An arginine on a short loop marked one edge of the site on this target, a SLOG family protein from Ruminococcus. Beside it ran a largely hydrophobic helical surface, bordered by more basic side chains. A 65-residue minibinder was varied against this site, each variant being compared with its parent, the best design up to that point. All structures and binding outcomes here were predicted from modelled interfaces, not measured.

The target sequence: MRIAIVGSRNLTVSMETLEKVLPWYTDEILSGGARGIDSCAKQYAKMKNMKYIEYLPEYEKYGRSAPLVRNIKLIVDSPMVYAFWDGKSRGTKYVISNCRKMGIPCKVFLLIDDDYTEVTPLD

The starting binder: MSEEQKEMLEEFLKMAREFVKNGDEDDEEEYDMLFDNFADLIGQAEDEEDKKYYMEAIFEAFAKQ

Co-folded model of the target and the binder:
Amino acid sequence: MRIAIVGSRNLTVSMETLEKVLPWYTDEILSGGARGIDSCAKQYAKMKNMKYIEYLPEYEKYGRSAPLVRNIKLIVDSPMVYAFWDGKSRGTKYVISNCRKMGIPCKVFLLIDDDYTEVTPLD
Amino acid sequence: MSEEQKEMLEEFLKMAREFVKNGDEDDEEEYDMLFDNFADLIGQAEDEEDKKYYMEAIFEAFAKQ
């Protein structure tokens, strides 16, 4: 199953935490190719020898809209999303909100006192 | 696609084209508005064919001209 891993650029997540929370049937990781959580997702996919697909901004085609378009393409291609969020990052908030509105399953892990806690999104 | 959905798409395309021309990439509220309107439009699509049509129109509107 393909799973998109998204999250705040200023956060990290351990390989142990990813191993614990991701479904056992995960075989492909999607990410936005940014710093932070995205970088952790890349490392995890390499560690597990999983297929890894990176959605990079296409600045030549979309100019300053490239990060927005990249996020849209990532979300639309994702049958399930795991979001690691500090509760403040707007980029991650938008991914969570868009998943809810589009009916894409999204698990949200909120950073509270240095620990990630799964929260249930409304809807 | 209903007439209401056509109007929503056209309004979003106008906003997208204005953002490409004159948008302030540092204006987080403009970004918020674009993303929220996108999610509303796609979330209300009646079927996969409408969704595909919206996506193609939207990506074209964001493309550099």

The arginine was target R64, and it hydrogen-bonded to the binder's backbone around the end of helix 1. Binder helix 2 laid Y31, L34, F35 and F38 across target L68 and I72, while its acidic residues paired with target R90 and K101. Helix 3 brought M55, F59 and F62 against a stretch of the target running from V76 back to Y62.

Variant I42->L showed a loss in predicted affinity. In the parent, this helix 2 isoleucine rested against target M102. The leucine variant could not be placed reliably on the target, so there were no new contacts to explain the loss.

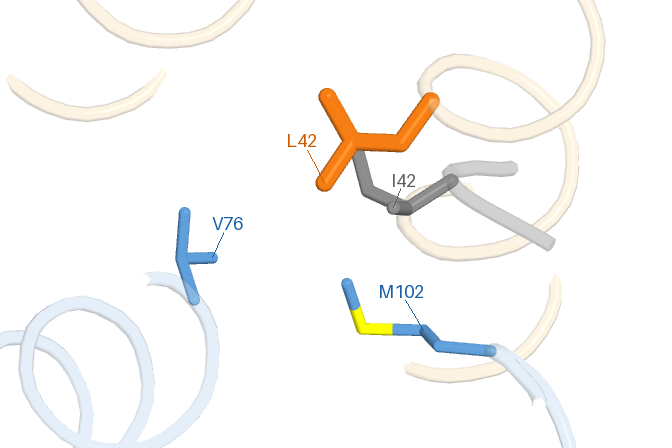
Binder substitution I42->L, with the old side chain in gray, the new one in orange, and target V76 and M102 in blue. Throughout, dashed lines are the polar contacts of just the one model drawn; the text goes by what most predictions agree on, which may be fewer bonds.

In the D36->G variant, the binder's modelled hold on the target was far stronger. The aspartate, on helix 2, had only grazed target K101, whereas the glycine made a backbone hydrogen bond to it. Binder F19 lost its backbone bond to target R64. Glycine usually costs a helix some stability, but removing the side chain may have let the lysine reach the main chain. This variant became the parent.

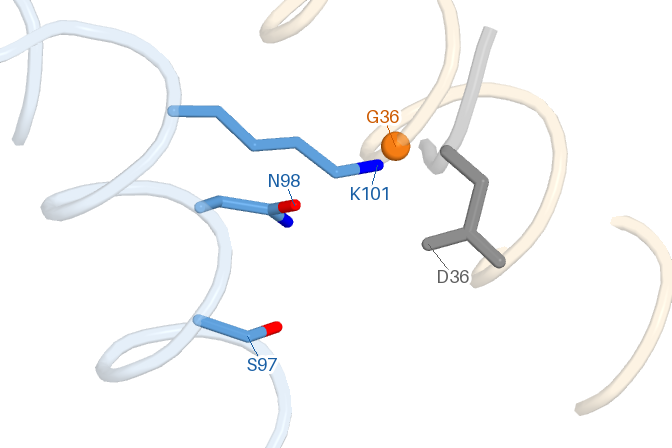
Binder D36->G beside target S97, N98 and K101.

Introducing F35->L sharply lowered predicted binding. From the middle of helix 2, the phenylalanine had touched target L68, N71, I72 and N98, and leucine kept all but N71. Binder F19 also traded its packing against target R64 for a backbone hydrogen bond. The smaller side chain probably left this central part of the site underfilled.

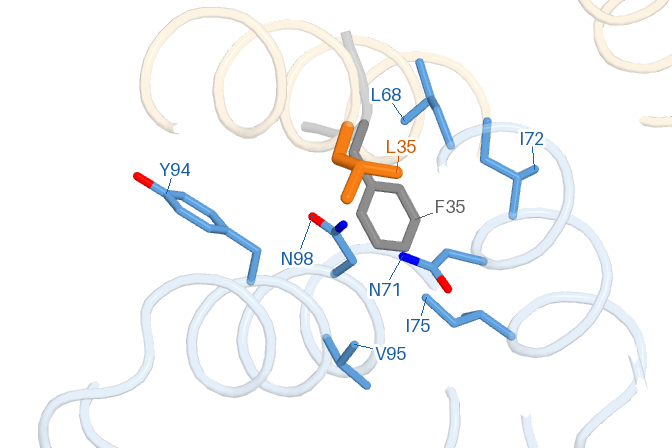
Binder F35->L among target L68, N71, I72, N98 and their neighbours.

With K21->I, the binder was expected to bind about as well as the parent. Lysine and isoleucine both hydrogen-bonded to target R64 through the backbone of helix 1, which would explain why the charge seemed dispensable. The parent kept its lysine.

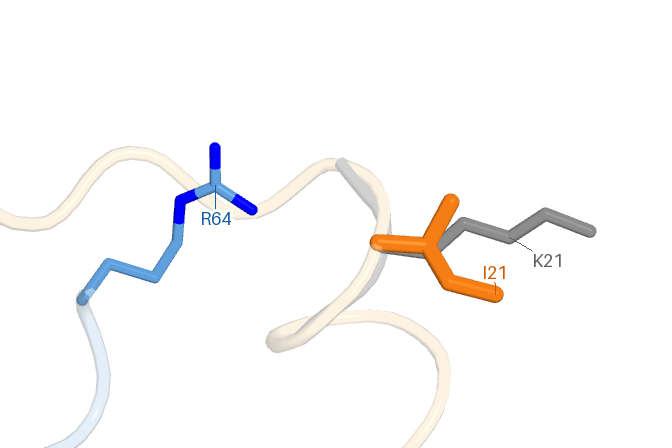
Binder K21->I next to target R64.

Variant K21->W came out with a large loss in computed affinity. No dependable bound arrangement emerged, so the fate of the backbone bond to target R64 was unknown. Since isoleucine had been tolerated, the bulk of the indole was a likelier cause than the missing charge.

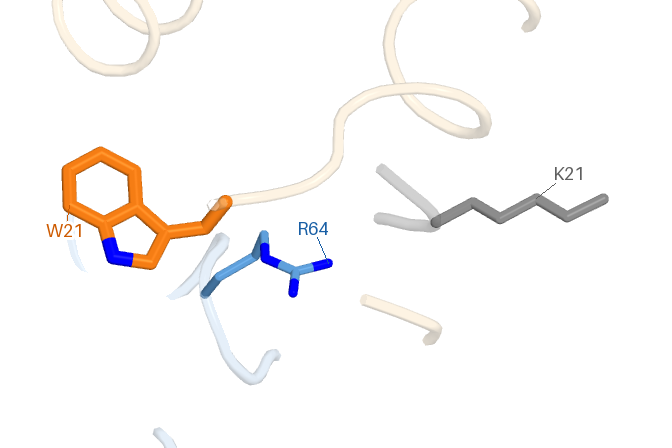
Binder K21->W near target R64, with the variant laid onto the parent's pose.

In the M55->F variant, the predicted grip on the target was much weaker. The methionine on helix 3 had leaned on target V76, and the variant's placement was too uncertain to read. A rigid ring may not have fitted where a flexible chain could.

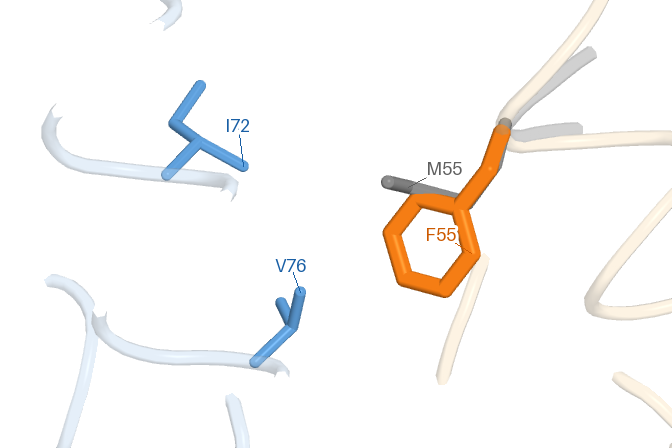
Binder M55->F with target I72 and V76.

Introducing G23->Q and F59->W together lowered modelled binding. The loop glycine's backbone bond to target R64 disappeared, as did those from binder V20 and K21 and the packing from E25, although binder F19 and N22 formed replacement bonds. On helix 3, tryptophan met the same target V69, I72 and K73 as phenylalanine had, and binder F35 picked up target V95. The rearrangement suggested that the loop relied on glycine's conformational freedom, but neither substitution was tested alone.

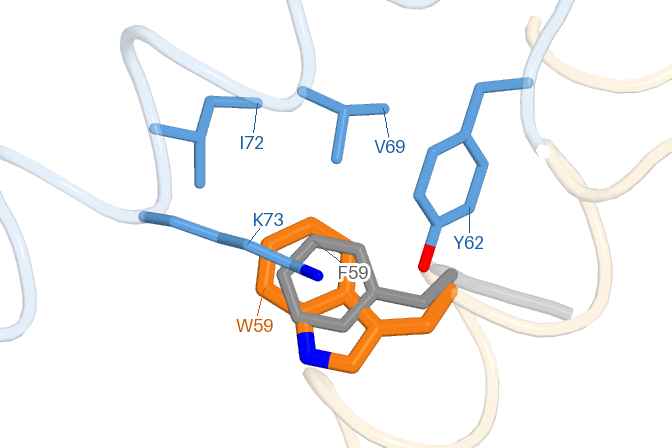
Binder F59->W against target Y62, V69, I72 and K73.

As for F19->Y, it was predicted to bind the target better. The helix 1 phenylalanine had contacted target R64 and S65, and tyrosine retained only S65, so the contacts did not account for the gain. A hydroxyl may simply have suited this polar rim. The tyrosine was carried forward.

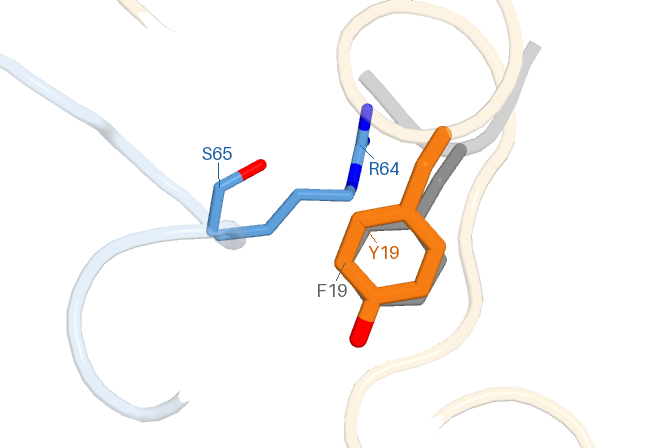
Binder F19->Y beside target R64 and S65.

The variant combining V20->A and K64->E showed a gain in predicted affinity. Alanine preserved the helix 1 backbone bond to target R64. Near the binder's C terminus, the lysine had lain against target K61, Y62 and G63, with a main-chain bond to K61, while glutamate made no lasting contact. An acid might have been more comfortable near target K61 and R64, but the contacts offered no explanation and the credit could not be divided. Both substitutions passed into the parent.

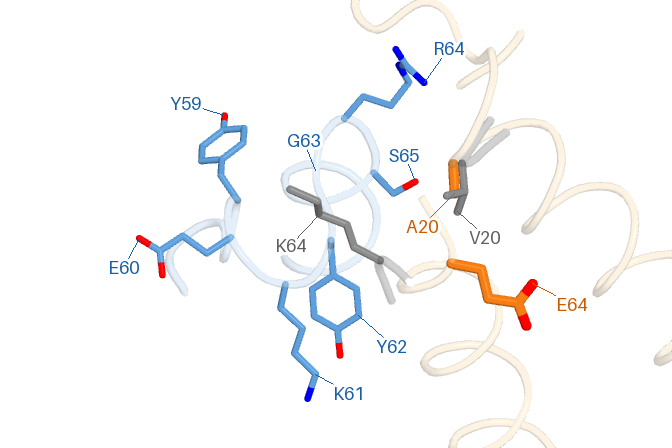
Binder K64->E and V20->A with the target segment from Y59 to S65.

In the F35->W variant, the computed hold on the target was stronger. The indole kept target L68, I72, I75 and N98, gave up N71 and reached M102. Taken with the earlier leucine result, this suggested that the position rewarded a broad aromatic surface spanning the two target helices. Tryptophan was retained.

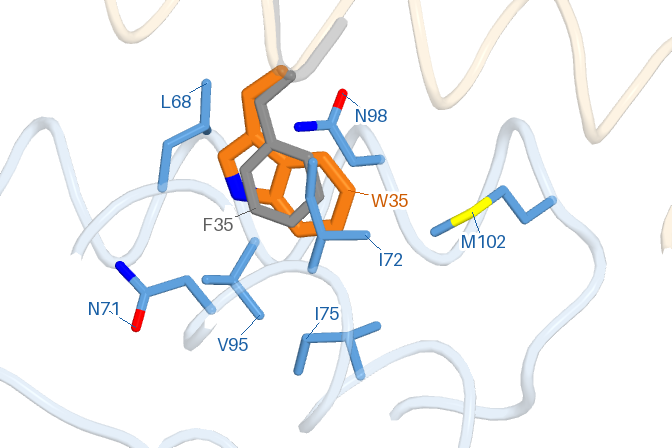
Binder F35->W among target L68, N71, I72, I75, N98 and M102.

Introducing Y31->F greatly reduced predicted binding. The helix 2 tyrosine had rested on target L68 and hydrogen-bonded to N71. Phenylalanine kept target L68 and added Y94, but had no hydroxyl for the bond. Among other shifts, binder D32 lost its salt bridge to target R90 and binder W35 slipped off target M102. The hydroxyl therefore seemed to help hold the helix in register.

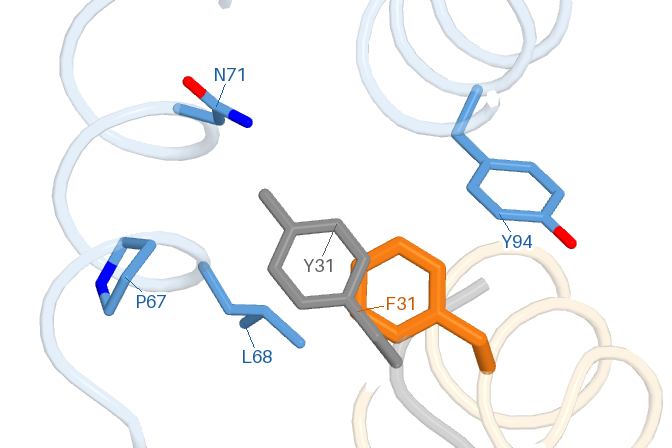
Binder Y31->F with target P67, L68, N71 and Y94.

With F62->Y, the binder was expected to bind far worse. This helix 3 ring stayed against target S65, L68 and V69 but lost the target's own Y62. The links from binder D32 to target R90 and from binder G36 to target K101 also broke. A hydroxyl is costly to bury without a partner, and accommodating it may have displaced the binder.

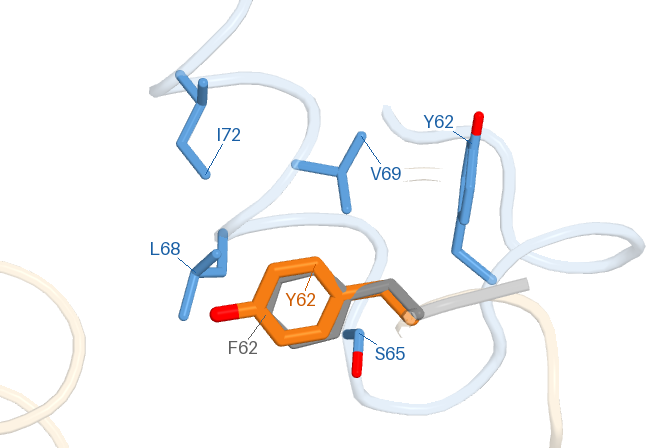
Binder F62->Y among target Y62, S65, L68, V69 and I72.

The variant pairing F59->Y with F62->Q showed a large loss in modelled affinity. Between them, the two phenylalanines had covered target Y62, S65, L68, V69, I72 and K73, and their replacements gave no trustworthy complex. Adding polarity over that mostly greasy surface was a plausible cause, though the share of each substitution was unclear.

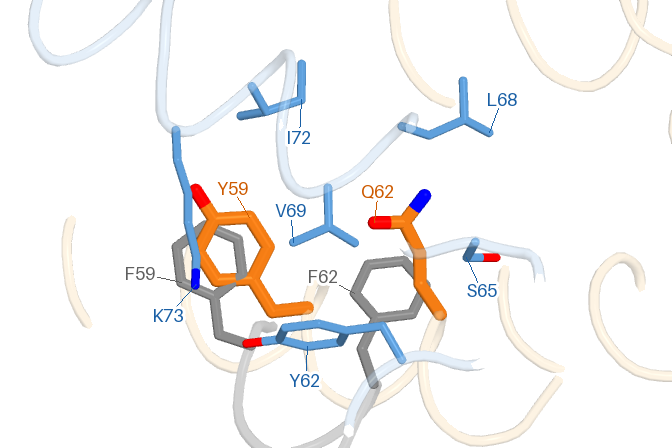
Binder F59->Y and F62->Q facing target Y62, S65, L68, V69, I72 and K73.

In the M55->I variant, the predicted hold was essentially unchanged. Isoleucine only brushed target V76, where methionine had packed against it, and binder F62 lost touch with target Y62. Position 55 thus appeared to tolerate a looser aliphatic contact much better than an aromatic ring. Methionine stayed in the parent.

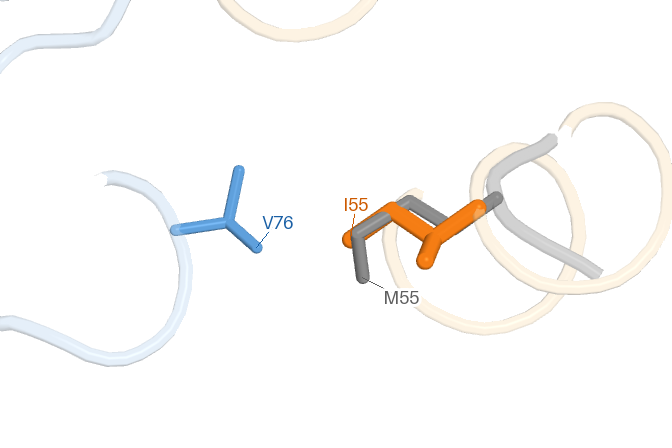
Binder M55->I next to target V76.

Introducing D32->Y with F62->L lowered computed binding. On helix 2, tyrosine replaced the salt bridge to target R90 with packing on R90 and G91, kept Y94, and hydrogen-bonded to the G91 backbone. Binder E29 took over the pairing with the arginine. Leucine held target S65, L68 and V69 and added a backbone bond to S65, but lost target Y62. The new contacts apparently did not make up for the aspartate, the ring, or both.

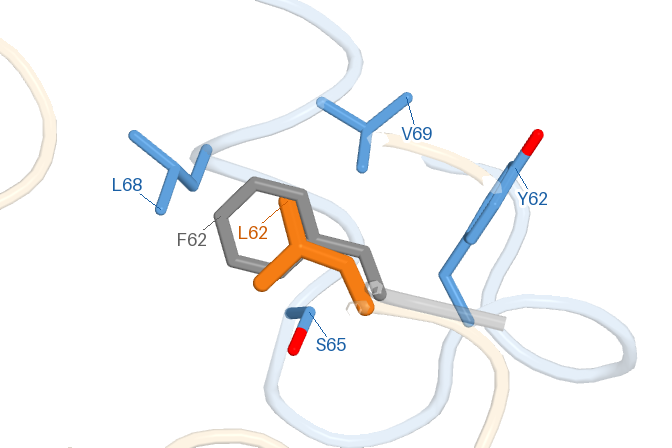
Binder F62->L with target Y62, S65, L68 and V69.

As for D32->Y combined with F59->I, it was predicted to bind much worse. The tyrosine and binder E29 behaved as before. Isoleucine kept target K73 and touched Y62, but abandoned V69 and I72, and binder W35 lost target M102. Poorer coverage of the hydrophobic ridge may have deepened the loss, although the tyrosine's own effect was never isolated.

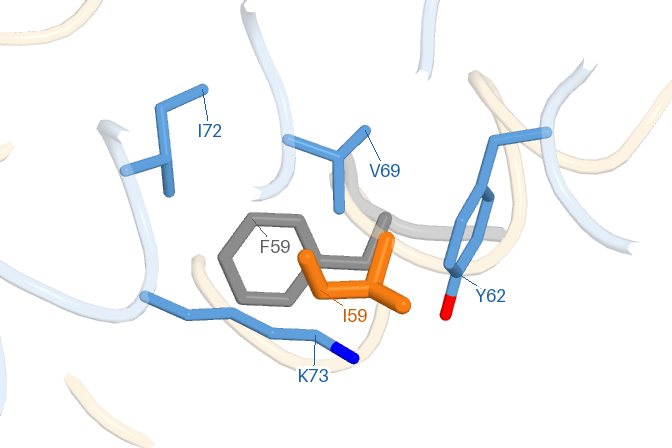
Binder F59->I with target Y62, V69, I72 and K73.

Variant I42->L, now made in the current parent, gave a large loss in predicted affinity. This time the complex could be read: leucine merely skimmed target V76 and M102, where isoleucine had sat against M102. Further along the helix, binder D32 let go of target R90 and Y94, and binder D26 paired with the arginine instead. Since the two side chains are isomers, the position of the branch probably mattered for seating helix 2.

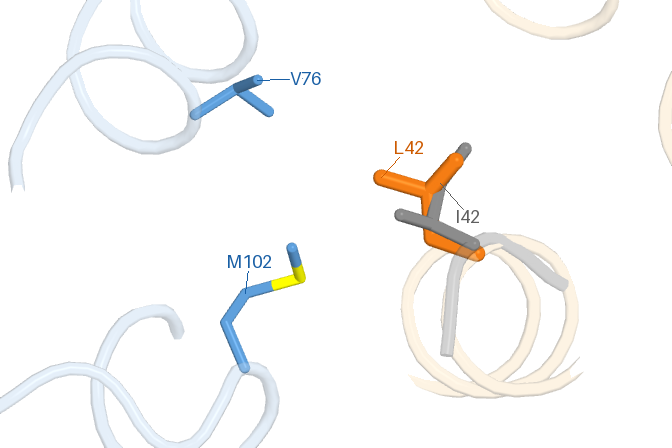
Binder I42->L near target V76 and M102, with the parent laid onto the variant's pose.

In the A63->L variant, the modelled hold on the target was far weaker. At the end of helix 3, leucine kept alanine's contact with target Y62 and added K61. However, binder Y31 lost its hydrogen bond to target N71, and binder W35 and E25 came away from target M102 and R64, respectively. Extra bulk at the edge may have levered the centre out of position.

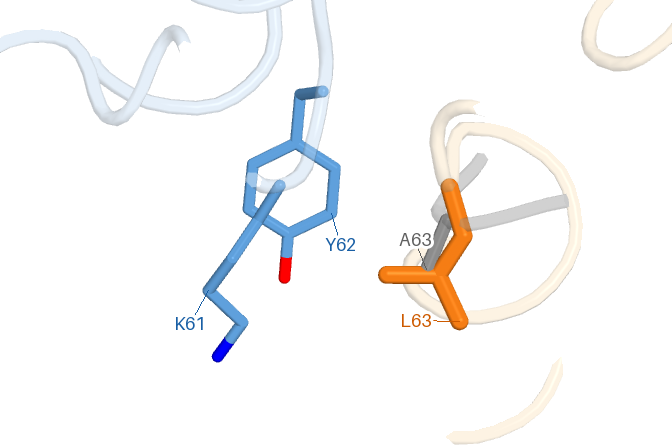
Binder A63->L beside target K61 and Y62.

The best design carried F19->Y, V20->A, F35->W, D36->G and K64->E. Its interface was modelled with confidence, and it was predicted to bind far better than the starting binder.

Its sequence: MSEEQKEMLEEFLKMAREYAKNGDEDDEEEYDMLWGNFADLIGQAEDEEDKKYYMEAIFEAFAEQ

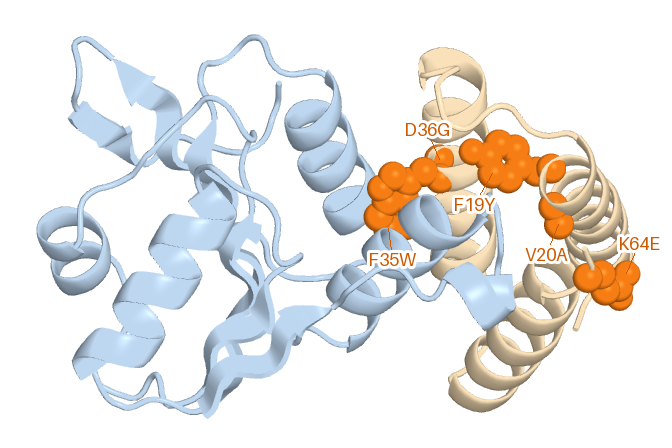
The whole final complex, with the target in pale blue, the binder in pale orange, and side chains that differ from the start as orange spheres.

Overall, the predictions favored aromatic cover for the target's hydrophobic ridge of L68, V69 and I72. On the binder, that meant tryptophan at 35, reaching across to target M102, phenylalanines at 59 and 62, and tyrosine at 31 to offer a hydroxyl to target N71. Around that core they favored isoleucine at 42, a nonaromatic hydrophobic residue at 55, glycine at 36 and alanine at 63. At the rim, the preferred binder had tyrosine at 19, kept acids at 32 and 40 for target R90 and K101, and presented the backbone of 20, 21 and G23 to target R64. Binder A20 and E64 were supported only as a pair.

The changes to avoid in the binder, by the same predictions, were leucine at 35 or 42, a missing hydroxyl at 31 or an added one at 62, large rings at 21 or 55, and extra bulk at 63. Several unfavorable variants made new local contacts while giving up distant ones, so a side chain's fit was best judged across the whole interface.